Client: How does a binder grip a site that mixes aromatic rings and a proline with polar loops, and so presents both greasy surfaces and hydrogen-bonding groups? The target is a putative secreted protein (Por secretion system target) from Cytophagales.

Target: MKQFLLIGMIAMLWLGGSTTARACSCMDGGAFLTIAEKAAWTPGTLMVRAEVRDHEAHGMDVKVLEVLNGSEEKSVIRVWGDPGFMCRLYTNGFKKGDKLVLILHRIDNAYYEDERNGDYSLNGCGTYVLREDKSITGRITASDKEMSSRQFYRELERILDKNRPDMARVYPSPVVDKLLTVKVPALRQPTILAQIITTTGQTLQTRELESGKQHEWDVSTLAQGIYIIRFRTEHQTYTRRFVKQ

Starting minibinder: MVEEIKVSLDGEKGALLAARVDPDRKLNERELREIFEELERRNPEALNVSVDGKELYEIFQRQYPDAEYESTFNYRGKTVLVYREGDILYFLIV

A model of the two together, with the target as the first chain:
Amino acid sequence: MKQFLLIGMIAMLWLGGSTTARACSCMDGGAFLTIAEKAAWTPGTLMVRAEVRDHEAHGMDVKVLEVLNGSEEKSVIRVWGDPGFMCRLYTNGFKKGDKLVLILHRIDNAYYEDERNGDYSLNGCGTYVLREDKSITGRITASDKEMSSRQFYRELERILDKNRPDMARVYPSPVVDKLLTVKVPALRQPTILAQIITTTGQTLQTRELESGKQHEWDVSTLAQGIYIIRFRTEHQTYTRRFVKQ
Amino acid sequence: MVEEIKVSLDGEKGALLAARVDPDRKLNERELREIFEELERRNPEALNVSVDGKELYEIFQRQYPDAEYESTFNYRGKTVLVYREGDILYFLIV
């Protein structure tokens, strides 16, 4: 509940007391693509295209339309905003049906009201959300407030690819010929498991790839479409998307 | 009552702070932040590290390979990554 005027009046009545710690006091983390650059390598983050669903308390449910970075298998996730005293964005400014691009932080140590581990929070100390309609709008960069979806996602993927540490790179997308390149970083383990799966999770091909090497993967048998490579290491599972033409 | 553990990260002072905790006690974000704030108070140069945050993260992963990611919170424009190894909490400032 936004009772800033009421809160301000209460604070004025107590001017002789210490009223410091309750206001959000954080530095601006920057525009969306600046935040995305850090999110690419920061554990516990999720980047999604999403559609706003129902609101409850200081949170909202969103339907996950696409995972852009990180891992999430649920089709609907809970995004918690500011209850009035946290460094989060309020969620009540988003309406059911709004389409958003979100950078979210997973809640692993829930302590407040109905928040639960596995839910997400929407940071307010920078631009962690953009709107998507016919174009992408919001503080995309320091100077850009609108981009075409094509330009935005091309730039986003470039940033994510450049900044993901210890994660395999997959290119080209789209694959026009038969060979998909998979570049595996030098890891402490000798190999990683890689699976080409459909968007519905059906495994089509599986390979074990040597750490620290570049691999050519023959995908000539795949029909035209969107595919996912799921990578599994000793400590994590993550995905990369590619298009076969 | 915060029991500080002196640590370093490849010669960087203050980028990594640590405390001993009860290994069986799960701490919520408020508790984690309170521990971090006390450590930061004792180490006032912690937020002035000039090394790139991604580089610090990669060094930490190599130097403390058995530490397990626990959570993240924001603090004064920095990202604080919390890791746990047994009875030690690490706070990596990136």

Consultant: The starting binder leans on the target's Trp41, Pro43 and Tyr111 and hydrogen-bonds to its Asn109, among other contacts. All these complexes are modelled, so structures and outcomes alike are predictions, not measurements. Each variant is compared with the parent, the best design so far.

Client: Is Lys26Val with Val94Thr better, worse or a tie?

Consultant: A predicted tie, so the parent stays. Binder position 26 makes no lasting contact either way. Thr94, shaped much like valine, still rests on target Trp41, and its backbone adds a hydrogen bond to target Lys38 without evident benefit.

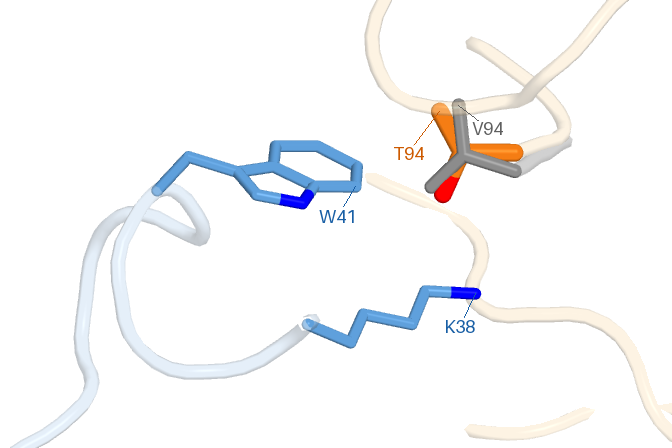
Val94Thr with target Lys38 and Trp41, showing the old side chain in gray, the new in orange and target residues in blue. Each close-up shows one of several predicted models, with close polar atoms joined by dashes; a bond that most other predictions lack is treated as absent in the text.

Client: Will the target be bound less tightly after Leu32Ala and Gly77Val?

Consultant: Yes, far less tightly in the prediction, with no reliable pose. In the parent, Leu32 only grazes target Asn109, and Gly77 target Met27 and Lys38. Such light contacts explain little; a smaller helix residue or a stiffer loop may disturb the binder's fold.

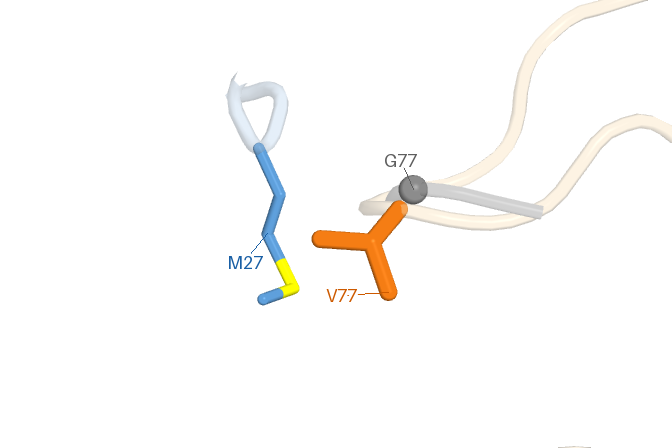
Gly77Val laid onto the parent's pose, with target Met27.

Client: Do Lys54Val and Asn74Leu favour or disfavour binding?

Consultant: They strongly disfavour predicted binding, and the binder's placement becomes uncertain. Its Lys54 lies against target Trp41 and hydrogen-bonds to the backbone of target Asn163, a bond valine's side chain cannot make. But its Asn74, skimming target Asn123 and Tyr128, also changes, so the blame may be shared.

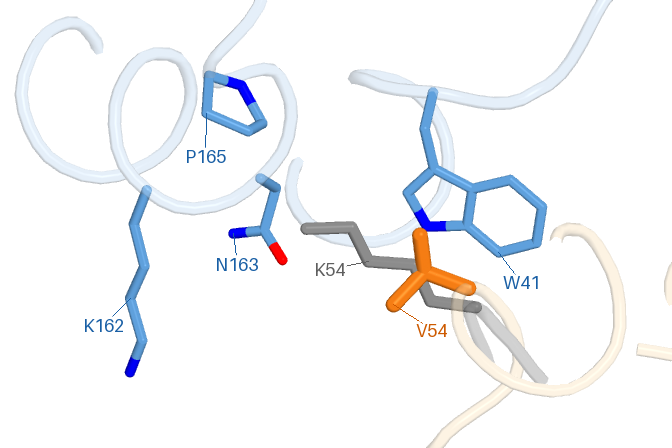
Lys54Val with target Trp41, Lys162, Asn163 and Pro165.

Client: Is the Asn28Val, Tyr69Val variant stronger or weaker than the parent?

Consultant: Weaker, as modelled, with no dependable pose. The parent's Asn28 meets target Tyr111, while its Tyr69 covers target Pro43 and Gly44 and hydrogen-bonds to the proline's backbone. Either replacement could be responsible.

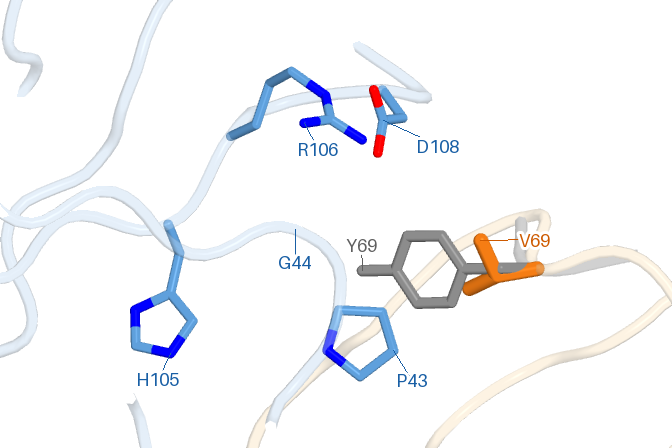
Tyr69Val with target Pro43, Gly44, His105, Arg106 and Asp108.

Client: How would you characterise Asn28Lys alone?

Consultant: Impaired binding is predicted. Lysine still touches target Tyr111, but binder Arg30 loses that ring, suggesting the longer, positive side chain unsettles its neighbour. A new bond from binder Lys54 to the backbone of target Lys162 does not compensate.

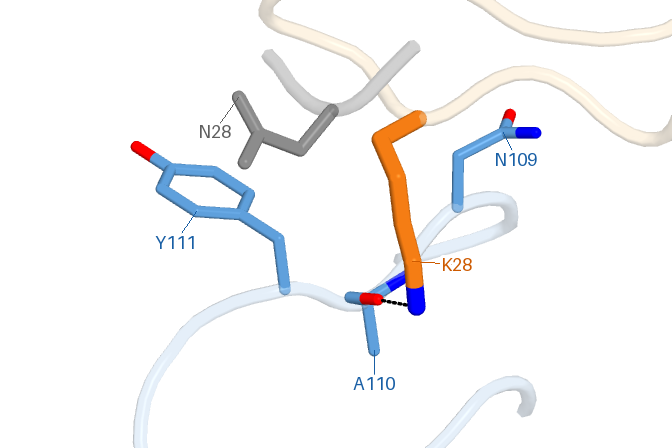
Asn28Lys with target Asn109, Ala110 and Tyr111.

Client: Would Lys6Pro with Thr72Arg hurt the binder's grip?

Consultant: No, it is predicted to improve greatly, and this becomes the parent. Binder Thr72 meets only target His105. Arginine keeps that contact, extends over target Gly44 and Thr45, and hydrogen-bonds to target Thr42 and the Pro43 backbone. Binder Leu81 also gains contact with that Thr42. Arginine's reach and hydrogen-bond donors probably explain the gain, since position 6 has no steady contact, though neither mutation is tested alone.

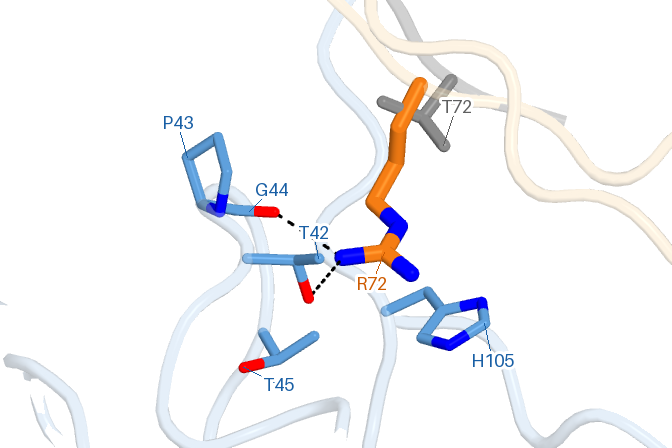
Thr72Arg with target Thr42, Pro43, Gly44, Thr45 and His105.

Client: Better, worse or a tie for Glu40Tyr?

Consultant: A computed tie, leaving the parent unchanged. Neither side chain engages the target consistently from this spot on the binder's first helix.

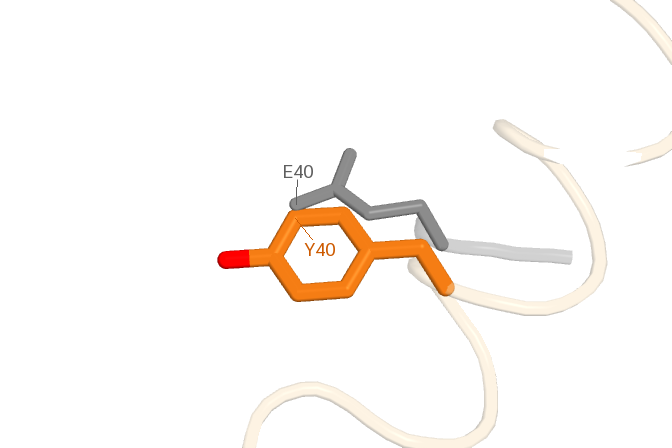
Glu40Tyr, with no target residue near enough to draw.

Client: Does Lys54Leu loosen binding?

Consultant: Yes, a large loss is predicted, and no convincing pose remains. Leucine could plausibly cover target Trp41 as lysine does, but cannot replace its hydrogen bond to target Asn163. This lone mutation suggests that hydrocarbon is not enough here.

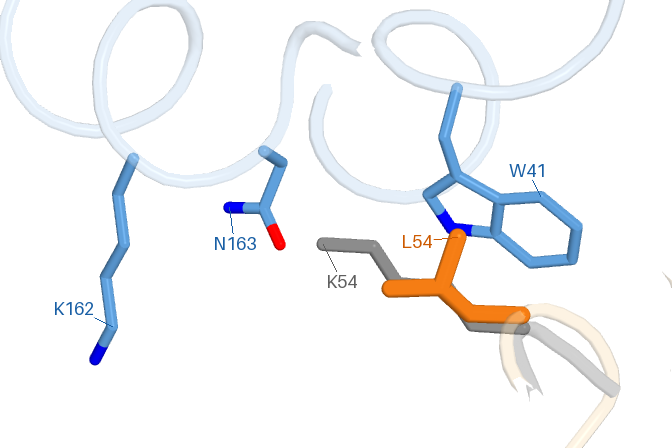
Lys54Leu laid onto the parent's pose, with target Trp41, Lys162 and Asn163.

Client: Is binding favoured or disfavoured by Tyr57Asp with Arg72Leu?

Consultant: Heavily disfavoured in the prediction, which settles on no clear pose. Aspartate puts a charge where the binder's ring meets target Trp41 and Pro43, and leucine cannot make arginine's bonds to target Thr42 and Pro43. Either could be costly.

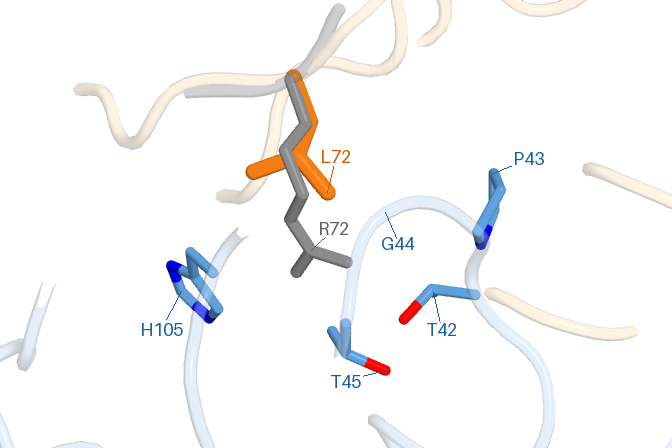
Arg72Leu laid onto the parent's pose, with target Thr42, Pro43, Gly44, Thr45 and His105.

Client: Stronger or weaker with Asn28Trp and Ala67Leu?

Consultant: Predicted weaker. Tryptophan spreads beyond target Tyr111 onto Asn109 and Ala110, while binder position 67 stays out of steady contact. However, binder Leu27 loses its backbone bond to target Asn109, and binder Leu81 leaves target Thr42. The added bulk may shift the fit.

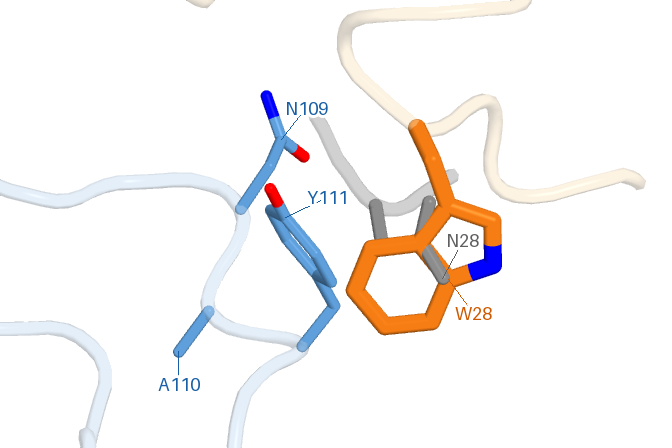
Asn28Trp with target Asn109, Ala110 and Tyr111.

Client: What is the outcome of Lys54Gln with Tyr57His?

Consultant: Severely impaired binding is expected, with no trustworthy pose. Glutamine is shorter than lysine and uncharged, so may serve target Asn163 poorly; histidine offers target Trp41 and Pro43 a smaller, more polar ring. Their effects cannot be separated.

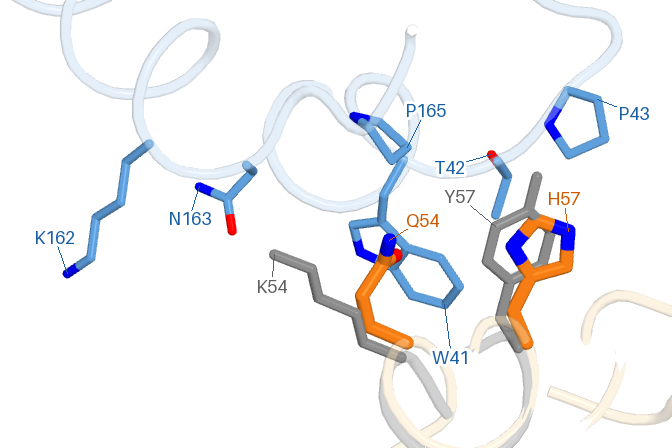
Lys54Gln and Tyr57His laid onto the parent's pose, with target residues including Trp41, Pro43 and Asn163.

Client: Would Gln61Asn with Tyr69Val hurt the grip?

Consultant: Yes, modelled binding weakens greatly. Binder position 61 has no stable contact before or after. Val69 keeps target Pro43 but loses Gly44, and binder Leu81 slips from target Thr42. Valine seems too short to replace the ring, though again it is not tested alone.

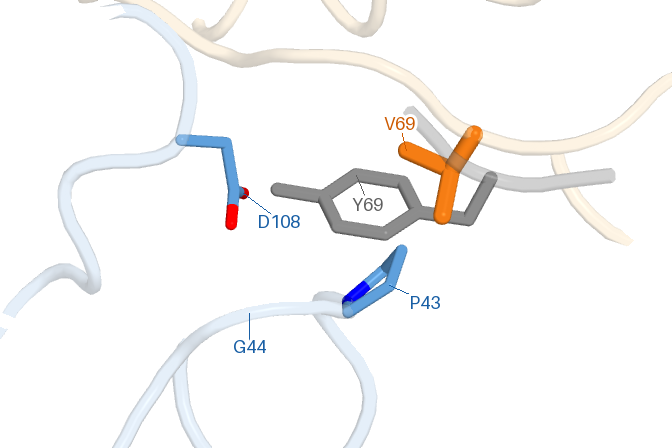
Tyr69Val with target Pro43, Gly44 and Asp108.

Client: Would you tag Glu31Arg with Lys54Arg better, worse or tied?

Consultant: Tied by prediction, so neither is kept. Binder position 31 remains disengaged. Arg54 still lies on target Trp41 and hydrogen-bonds to target Asn163, now including its backbone. A long stem with a positive tip apparently serves in either form.

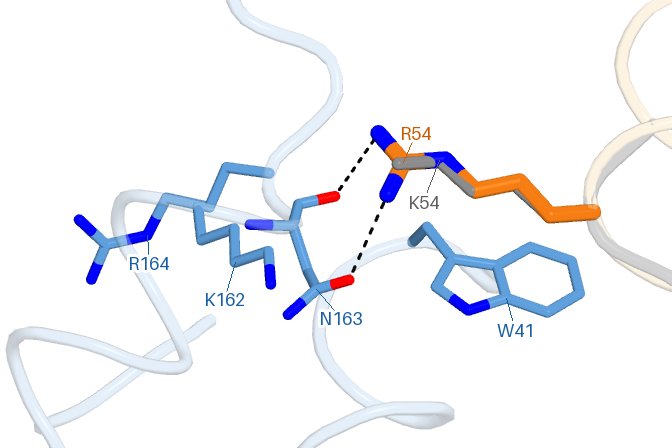
Lys54Arg, the parent laid onto the variant's pose, with target Trp41, Lys162, Asn163 and Arg164.

Client: Is the target held less tightly after Glu70Val?

Consultant: No, more tightly as modelled, making this the parent. Both side chains merely brush target Asp108 and Asn109, while binder Arg76 gains contact with target Ser25. Removing a negative charge near that aspartate may help, as may valine's preference for strands.

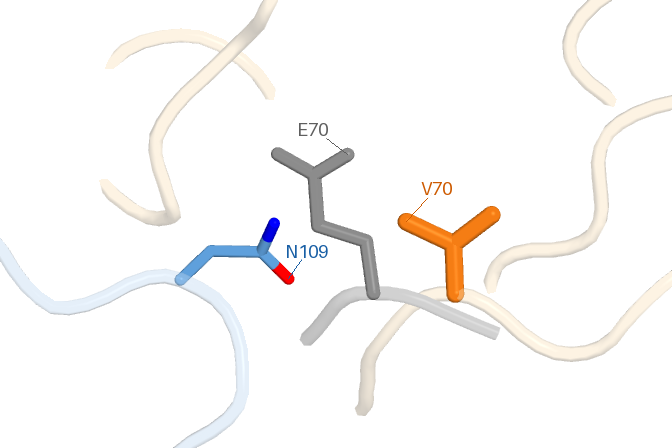
Glu70Val with target Asn109.

Client: Does Asn28Glu favour or disfavour binding?

Consultant: It disfavours computed binding. Contact with target Tyr111 survives, but binder Arg76 loses target Ser25. The local contacts give no clear reason; since lysine also fares worse here, the sign of the charge is an unlikely explanation.

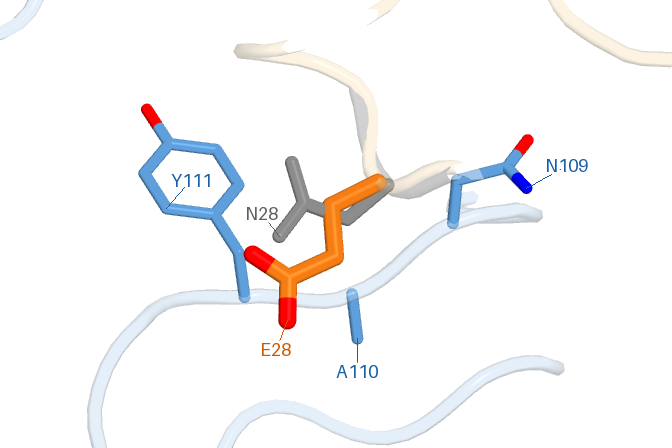
Asn28Glu with target Asn109, Ala110 and Tyr111.

Client: Is Tyr69Trp with Ser71Tyr stronger or weaker?

Consultant: Much weaker, by prediction. Trp69 retains target Pro43 and Gly44, and Tyr71 only skims target Asn109, as serine does, plus Arg106. Elsewhere, binder Leu27 and Glu29 lose their backbone bonds to that Asn109, and binder Arg76 leaves target Ser25. The larger rings may wedge the surfaces apart.

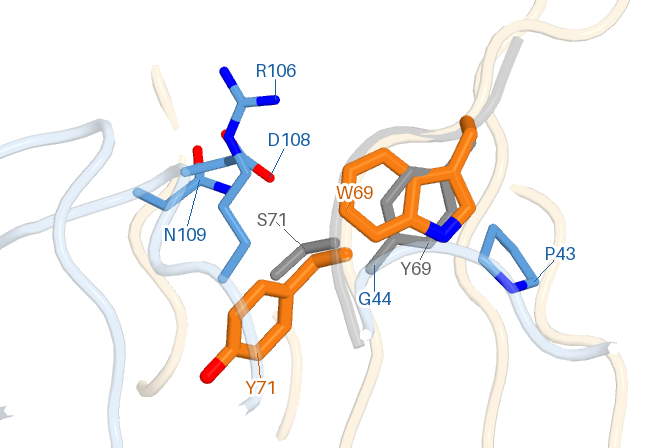
Tyr69Trp and Ser71Tyr with target Pro43, Gly44, Arg106, Asp108 and Asn109.

Client: How would you characterise Glu29Asp with Leu32Tyr?

Consultant: Improved binding is predicted, and both are kept. Asp29 preserves glutamate's backbone pairing with target Asn109 and contact with target Tyr111, and adds hydrogen bonds to that asparagine. Tyr32 settles against it too, where leucine hardly reaches. Binder Val70 gains a backbone bond to it as binder Leu27 loses one, and binder Lys54 rests against target Asn163. The shorter acid and larger ring seem to enclose Asn109 better, though neither earns sole credit.

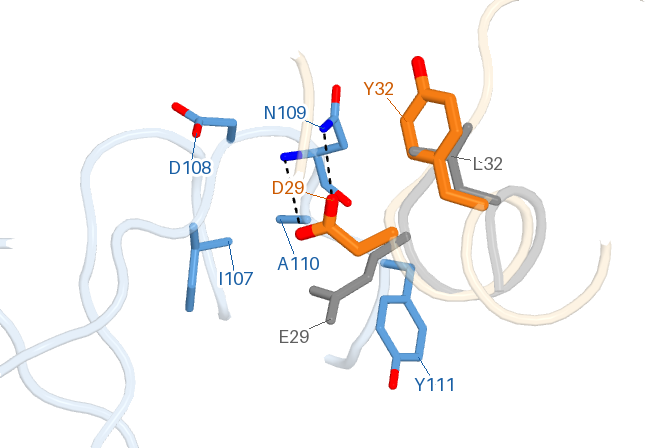
Glu29Asp and Leu32Tyr with target Ile107, Asp108, Asn109, Ala110 and Tyr111.

Client: Which design is best overall?

Consultant: The one carrying Lys6Pro, Glu29Asp, Leu32Tyr, Glu70Val and Thr72Arg. It is predicted to bind far better than the start, with a confidently modelled interface.

Final sequence: MVEEIPVSLDGEKGALLAARVDPDRKLNDREYREIFEELERRNPEALNVSVDGKELYEIFQRQYPDAEYVSRFNYRGKTVLVYREGDILYFLIV

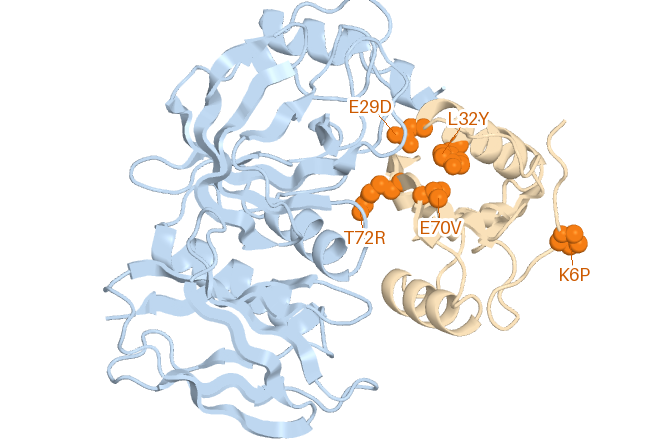
The final complex, with the target pale blue, the binder pale orange and side chains that differ from the start as orange spheres.

Client: What does this target want from a binder?

Consultant: Around target Trp41 and Pro43, the predictions favour a long, positive lysine or arginine at binder position 54, reaching target Asn163, and tyrosines at 57 and 69. They favour arginine at 72, bonding to target Thr42 and Pro43. Around target Asn109 and Tyr111, they favour the binder's short, polar Asn28 and Asp29, with aromatic Tyr32 and uncharged Val70.

They argue against aliphatic residues at 54 and larger ones at 28. On the less certain evidence of paired mutations, they also discourage shrinking 57, 69 or 72, enlarging 69 and 71 together, and combining a small residue at 32 with the loss of Gly77.